Designing a nanobody against a Romboutsia helix-turn-helix protein

The target is a helix-turn-helix protein from Romboutsia, or possibly one domain of it. The site lies in the C-terminal half of the sequence, where helices and loops present a largely hydrophobic surface with a few charged side chains.

Target sequence: MGLRILKSKRALFGLTQVKVANMMGMNTKTYNLKENGRVDFSLEEVVKISKVLNLNIKEVNEIFLNLDIEN

The binder is a 120-residue nanobody, numbered sequentially along its chain rather than by an antibody scheme.

Starting sequence: QVQLQESGGGLVQAGGSLRLSCAASGSTSSILAMGWYRQAPGKEREQVAGIFNNGRTEYADSVKGRFTISRDNDTVYLQMNSLKPEDTAVYYCAALRFSSSGPVGLDLYWGQGTQVTVSS

Computed backbone of the complex, before any changes:
Amino acid sequence: MGLRILKSKRALFGLTQVKVANMMGMNTKTYNLKENGRVDFSLEEVVKISKVLNLNIKEVNEIFLNLDIEN
Amino acid sequence: QVQLQESGGGLVQAGGSLRLSCAASGSTSSILAMGWYRQAPGKEREQVAGIFNNGRTEYADSVKGRFTISRDNDTVYLQMNSLKPEDTAVYYCAALRFSSSGPVGLDLYWGQGTQVTVSS
Repeated sequence: MGLRILKSKRALFGLTQVKVANMMGMNTKTYNLKENGRVDFSLEEVVKISKVLNLNIKEVNEIFLNLDIEN
Repeated sequence: QVQLQESGGGLVQAGGSLRLSCAASGSTSSILAMGWYRQAPGKEREQVAGIFNNGRTEYADSVKGRFTISRDNDTVYLQMNSLKPEDTAVYYCAALRFSSSGPVGLDLYWGQGTQVTVSS
């Protein structure tokens, strides 16, 4: 569910997986696996992609963390 | 700010066990997740394990079944069993912190690291 949101945000900015992978400092195959849920994003990578895609905390939580932040 | 203090590293024979601890202090109420990373000489740093505030855990494939991350309040632990020479590295504690004082943001804080050396 949340990774569909990630894909949509990337597409909204007109960014390819190749471009985002380059901005993340990872190869495109690795990024593809992570965006498709085959490999988890590390905590460091969550921070980096939130900056790349200008994600707010609600989006980061819905995509990656799934926590009750409002408590 | 968040300060992280690791302990528990050392020299151990292959097949042995170690338990790492990481105590967080400072602005800890906004920590959303904590984790352990490791960096061997000449290699890039990699996440070994992570634990979220809701108790969910994640592990690198290379350590699944051997390592267990756990958390007690602001202290996170890494129980490392069945250690192999390839687990030799500096292990770093990391904390993912939410900043609520301005634009929504995330920060990742790091400890100074603790050496784990696994001899054959």

At the start, the binder's CDR1 meets target Leu43, Leu65, Leu67 and Ile69, and CDR2 reaches target Asp40, Leu43 and the stretch from Phe64 to Leu67. CDR3 contacts target Leu43, Ile57, Val60 and Leu65, among others, while framework residues engage target Ser42 to Glu44. All structures and outcomes here are computed predictions for the interface, not measurements. Each mutant is made from the best design so far, the incumbent, and compared with it.

Leu108→Asn, in CDR3, is expected to reduce affinity sharply. The leucine rests against target Leu43 and Glu44, and with asparagine the binder cannot be placed reliably on the target. There are no new contacts to interpret, but a polar amide is plausibly a poor partner for the target's leucine.

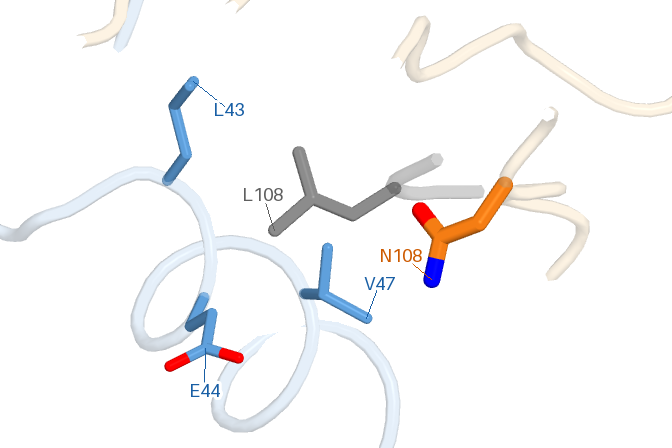
Leu108→Asn, with the old side chain in gray, the new one in orange, and target Leu43, Glu44 and Val47 in blue. Here and below, any dashes link polar atoms that lie close in one sampled model; the discussion ignores those that don't recur across predictions.

Ser99→Asp + Gly102→Ser is expected to help, and this mutant becomes the incumbent. Neither CDR3 position touches the target consistently, before or after. The contacts do not explain the gain, and neither edit can be credited alone.

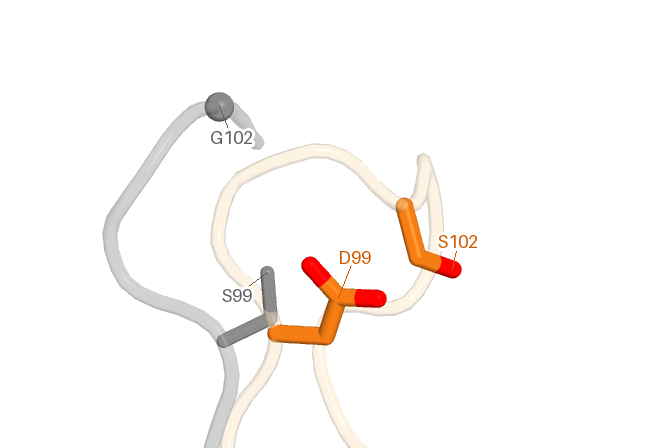
Ser99→Asp + Gly102→Ser, with no target residue near enough to be drawn.

Leu106→Phe + Leu108→Tyr is predicted to diminish binding greatly. In the incumbent, Leu106 lies against target Ile57 and Val60, and Leu108 against target Leu43 and Glu44. With both enlarged to aromatics, no dependable bound arrangement emerges. The rings may be too bulky, though their separate effects are unknown.

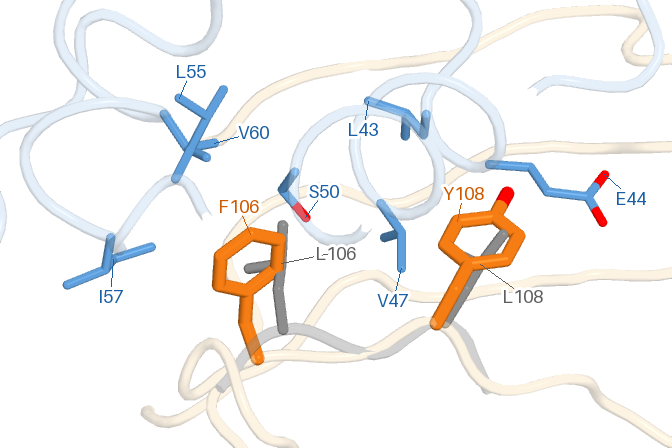
Leu106→Phe + Leu108→Tyr near target Leu43, Glu44, Val47, Ile57 and Val60.

With Leu106→Tyr alone, predicted affinity is lower. The tyrosine keeps the leucine's contacts with target Ile57 and Val60, reaches target Ser50 and Asn56, and hydrogen-bonds to target Ser50 and the backbone of target Leu55. Binder Val104 also gains contact with target Asn54. More contacts need not mean a better design: accommodating a large ring with a polar tip may cost more than the new bonds return.

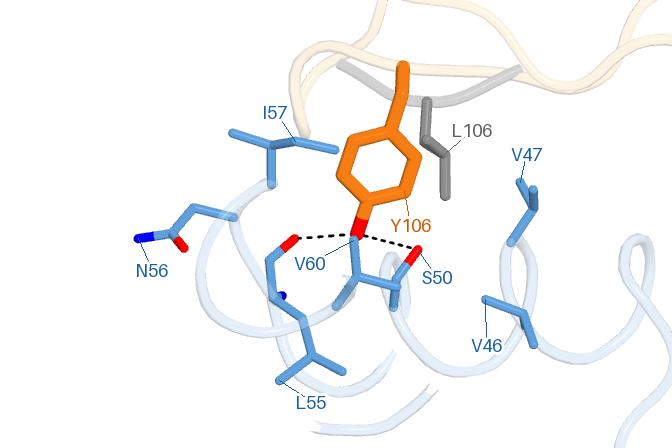
Leu106→Tyr among target Ser50, Leu55, Asn56, Ile57 and Val60.

Gly35→Ala, in CDR1, is expected to enhance affinity and is carried forward. Glycine only grazes target Leu43, whereas alanine's methyl group sits against it, and binder Leu96 now meets that leucine too. The likely explanation is that the methyl fills a small gap and tightens the hydrophobic cluster around target Leu43.

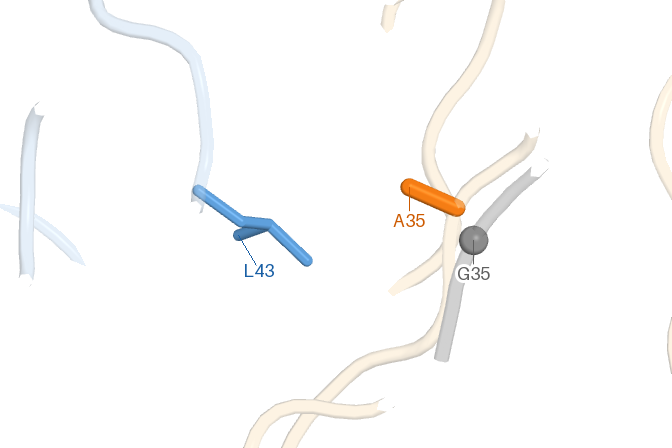
Gly35→Ala beside target Leu43.

The CDR2 mutant Asn53→Leu + Arg56→Ile + Glu58→Arg is expected to be a weaker binder. Position 53 contacts target Leu67 either way. Arg58 turns a close approach of like charges into a salt bridge with target Asp40, but Ile56 cannot make the arginine's hydrogen bonds to the backbone of target Phe64 and Leu65. Binder Leu96 also parts from target Leu65. These losses may outweigh the salt bridge, although the edits cannot be judged separately.

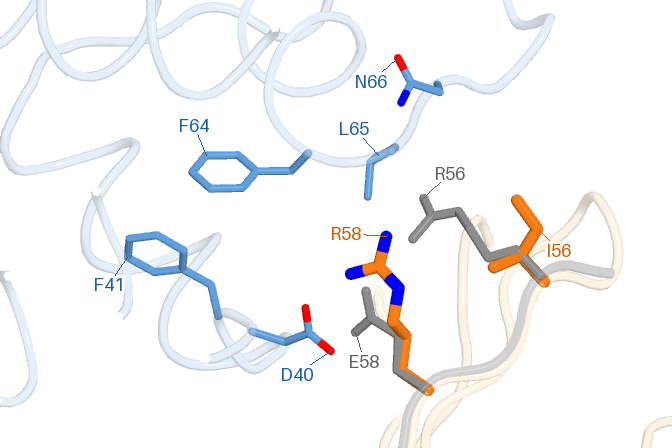
Arg56→Ile and Glu58→Arg with target Asp40, Phe41, Phe64, Leu65 and Asn66.

Ala33→Ile, in CDR1, is expected to hurt badly. Isoleucine still touches target Leu43, but binder Ala35 and Phe52 both lose it, with Phe52 picking up target Leu67. Binder Arg56 also gives up its hydrogen bond to the backbone of target Phe64. The branched side chain seems to crowd its neighbors away from a spot that alanine already fits.

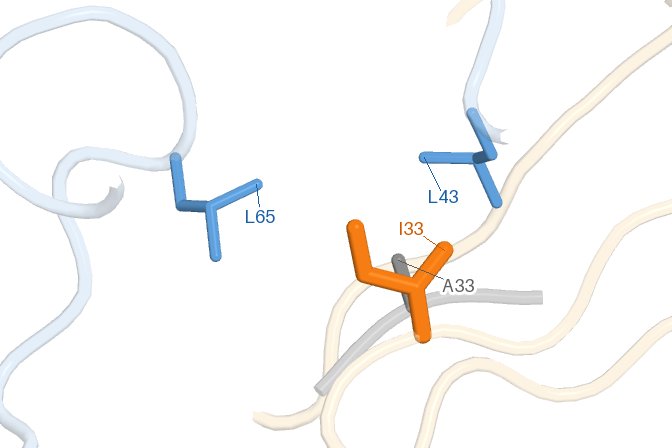
Ala33→Ile next to target Leu43 and Leu65.

Asp107→Glu, in CDR3, leaves predicted affinity about the same, so the incumbent stands. Neither side chain has a lasting contact with the target here, and the charge is unchanged, which fits a neutral result.

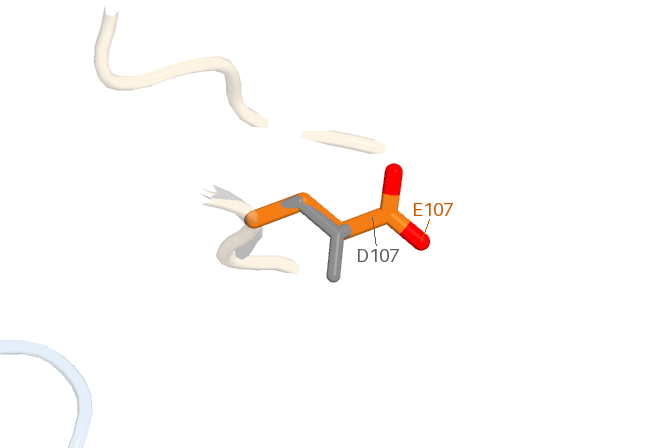
Asp107→Glu, with no target residue within drawing range.

Glu58→Pro is predicted to diminish binding. Proline stays in contact with target Asp40 and removes the like-charge pairing. However, binder Arg56 loses its hydrogen bond to the backbone of target Leu65, binder Asn54 forms one there instead, and binder Leu96 loses touch with the same residue. Proline restricts the backbone and lacks an amide hydrogen, so it may disturb CDR2 enough to outweigh any electrostatic relief.

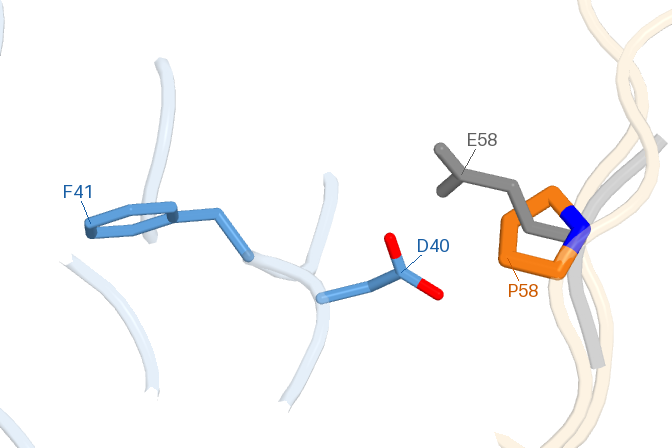
Glu58→Pro facing target Asp40 and Phe41.

Phe98→Leu + Leu106→Val + Asp107→Glu is predicted to boost binding, and all three edits pass into the incumbent. Leu98 keeps the phenylalanine's contact with target Ile57 and adds target Ile69. Val106 only brushes target Val47, Ile57 and Val60, a lighter contact than leucine made, while Glu107 now forms a salt bridge with target Lys51. Asp107→Glu was neutral alone and formed no such bridge, so the smaller neighbors may let CDR3 settle differently. The gain belongs to the combination.

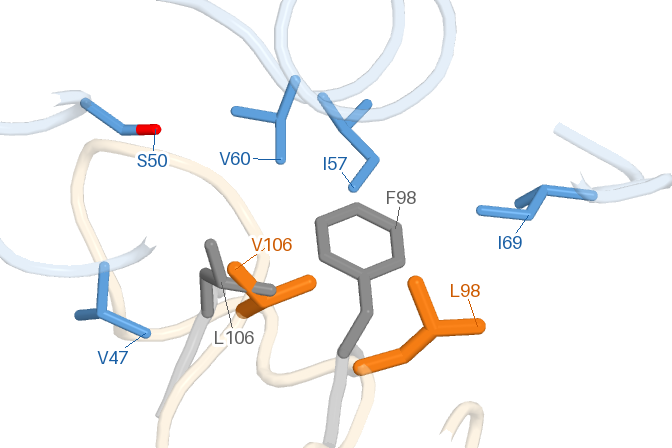
Phe98→Leu and Leu106→Val with target Val47, Ser50, Ile57, Val60 and Ile69.

For Glu58→Thr + Leu108→Asp, predicted affinity is far lower. The incumbent's Glu58 touches target Asp40, and its Leu108 touches target Leu43 and Glu44, but the mutant yields no trustworthy complex. Aspartate would put a negative charge beside both a hydrophobic residue and a glutamate. That reading agrees with Leu108→Asn, though the threonine may contribute.

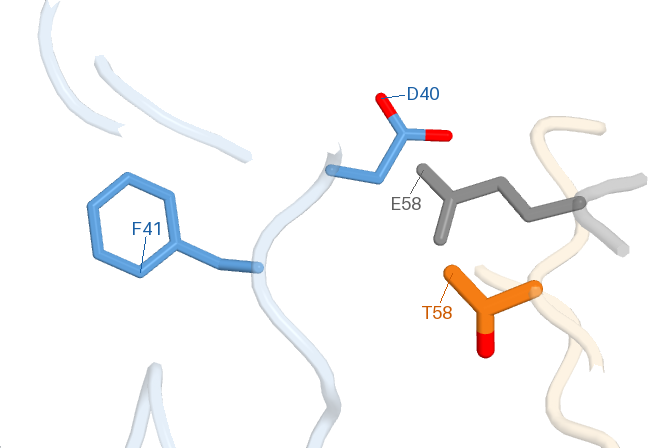
Glu58→Thr near target Asp40 and Phe41.

Glu107→Asn is expected to make little difference, and the incumbent keeps its glutamate. Asparagine loses the salt bridge with target Lys51 and finds no regular partner in its place. The bridge therefore seems to add little, perhaps because water competes well for surface charges, and it probably does not explain the incumbent's earlier gain.

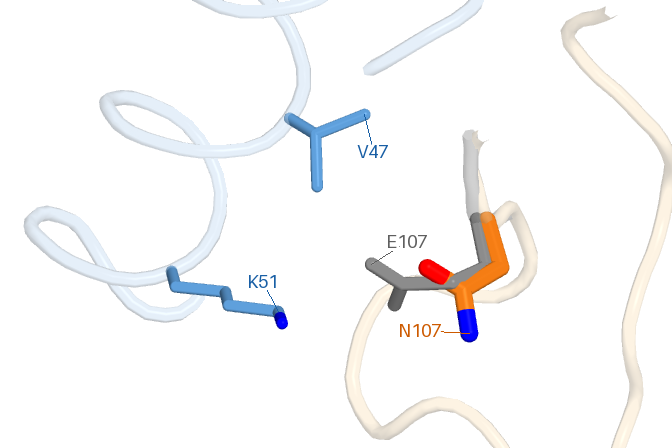
Glu107→Asn with target Val47 and Lys51.

Leu98→Ala + Gly105→Met is expected to reduce affinity. Alanine loses target Ile69 and scarcely reaches target Ile57. Methionine lies against target Leu55, whereas glycine only skimmed target Ile57, and binder Val104 comes away from target Ser50 and Lys51. New contacts elsewhere, including binder Val106 with target Val47, evidently do not compensate. Lost hydrophobic contact at 98, a loop displaced by Met105, or both could be responsible.

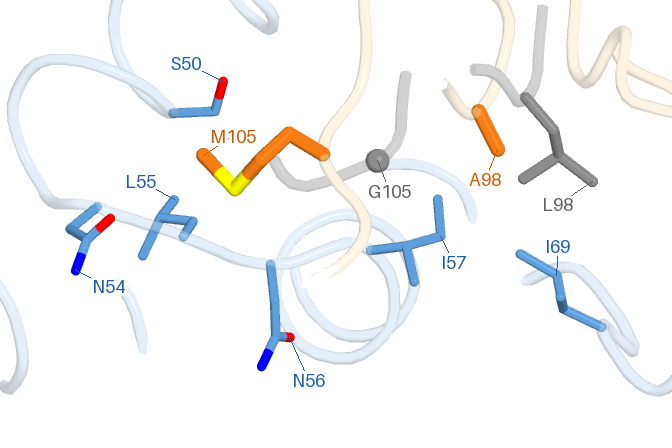
Leu98→Ala + Gly105→Met near target Ser50, Leu55, Ile57 and Ile69.

The mutant Leu96→Ala + Leu108→Ile is expected to be a much weaker binder. Leu96 spans target Leu43 and Leu65, while alanine retains only a faint contact with the former. Ile108 keeps target Leu43 and Glu44 and adds target Val47, and binder Val104 gains a main-chain hydrogen bond with target Ile57. A cavity at 96 is a plausible cause, but isoleucine's different branching at 108 cannot be excluded.

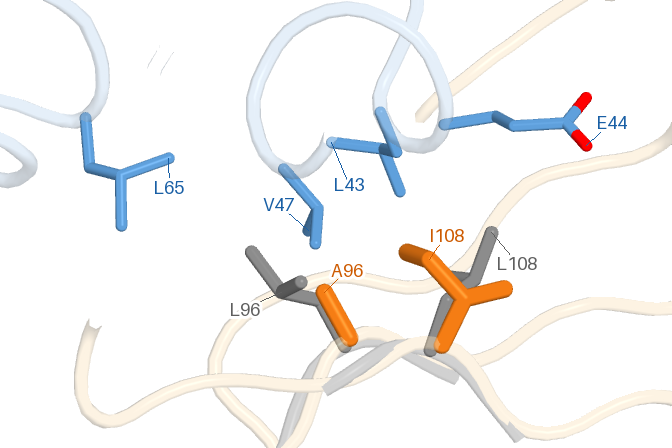
Leu96→Ala + Leu108→Ile around target Leu43, Glu44, Val47 and Leu65.

Leu32→Met + Arg56→Leu + Glu58→His is expected to hurt severely. Met32, in CDR1, keeps target Leu67 and Ile69 and adds target Leu65, and His58 stays against target Asp40 without the charge repulsion. Leu56, however, drops out of the interface, losing the hydrogen bonds to the backbone of target Phe64 and Leu65. As with Ile56, a hydrophobic replacement accompanies a poorer prediction, which suggests that these bonds matter, though the edit is again not isolated.

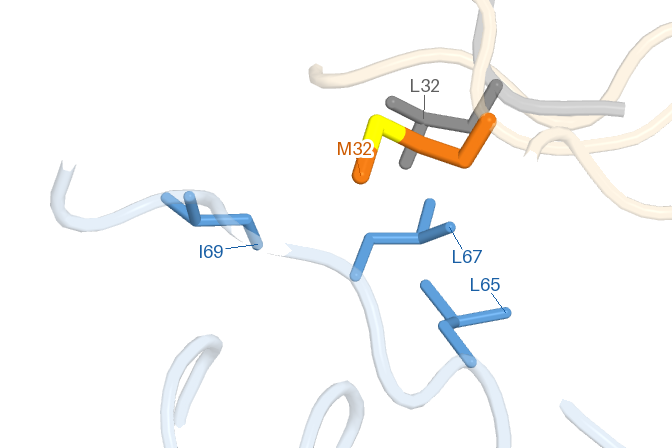
Leu32→Met beside target Leu65, Leu67 and Ile69.

With Leu96→Ile + Leu98→Gly, predicted affinity is much lower. Ile96 holds target Leu43 but trades target Leu65 for Val47, and Gly98 loses target Ile69 and nearly all contact with target Ile57. Binder Leu32 and Asn53 gain contacts, but the links from binder Arg56 to target Phe64, binder Glu58 to target Asp40 and binder Glu107 to target Lys51 disappear. Such scattered changes suggest that altering these leucines together shifts how the whole binder sits.

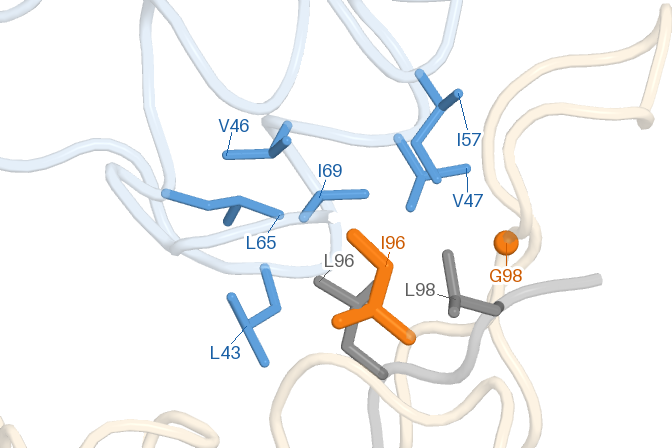
Leu96→Ile + Leu98→Gly among target Leu43, Val47, Ile57, Leu65 and Ile69.

The best design overall carries Gly35→Ala + Phe98→Leu + Ser99→Asp + Gly102→Ser + Leu106→Val + Asp107→Glu. It is expected to be a much stronger binder than the starting nanobody, and its interface is modelled with confidence.

Final sequence: QVQLQESGGGLVQAGGSLRLSCAASGSTSSILAMAWYRQAPGKEREQVAGIFNNGRTEYADSVKGRFTISRDNDTVYLQMNSLKPEDTAVYYCAALRLDSSSPVGVELYWGQGTQVTVSS

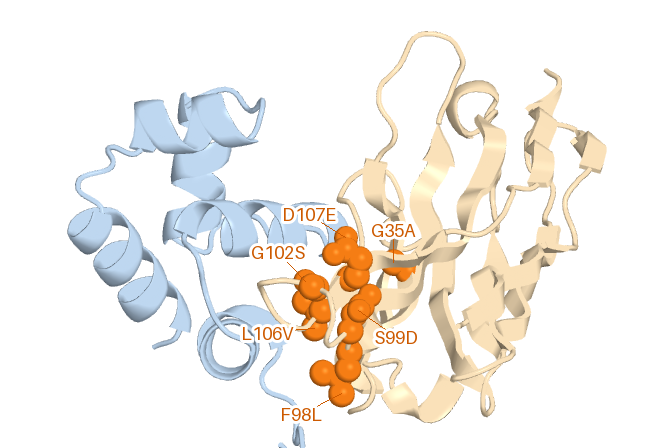
The final complex, with the target in pale blue, the binder in pale orange, and side chains that differ from the start as orange spheres.

For this target, the predictions favor a closely fitted hydrophobic cluster around target Leu43, built from the binder's small Ala33 and Ala35 together with Phe52, Leu96 and Leu108. They also favor designs in which binder Leu98 spans target Ile57 and Ile69, binder position 106 is a modest aliphatic residue, and binder Arg56 donates hydrogen bonds to the backbone of target Phe64 and Leu65. Binder Leu32 covers target Leu67 and Ile69. Framework Tyr37, Arg45, Gln47 and Trp110 hold target Ser42 to Glu44, including a salt bridge from Arg45 to that glutamate, although no mutant tests them. Binder position 107 appears tolerant of aspartate, glutamate or asparagine.

In the binder, the predictions argue against a polar residue at 108, a bulky one at 33, an aromatic ring at 106 and proline at 58. Less directly, since the evidence comes from combined edits, they disfavor trimming 96 or 98 to a very small residue and making 56 hydrophobic. They favor preserving the hydrophobic fit over adding a salt bridge or hydrogen bond at its expense.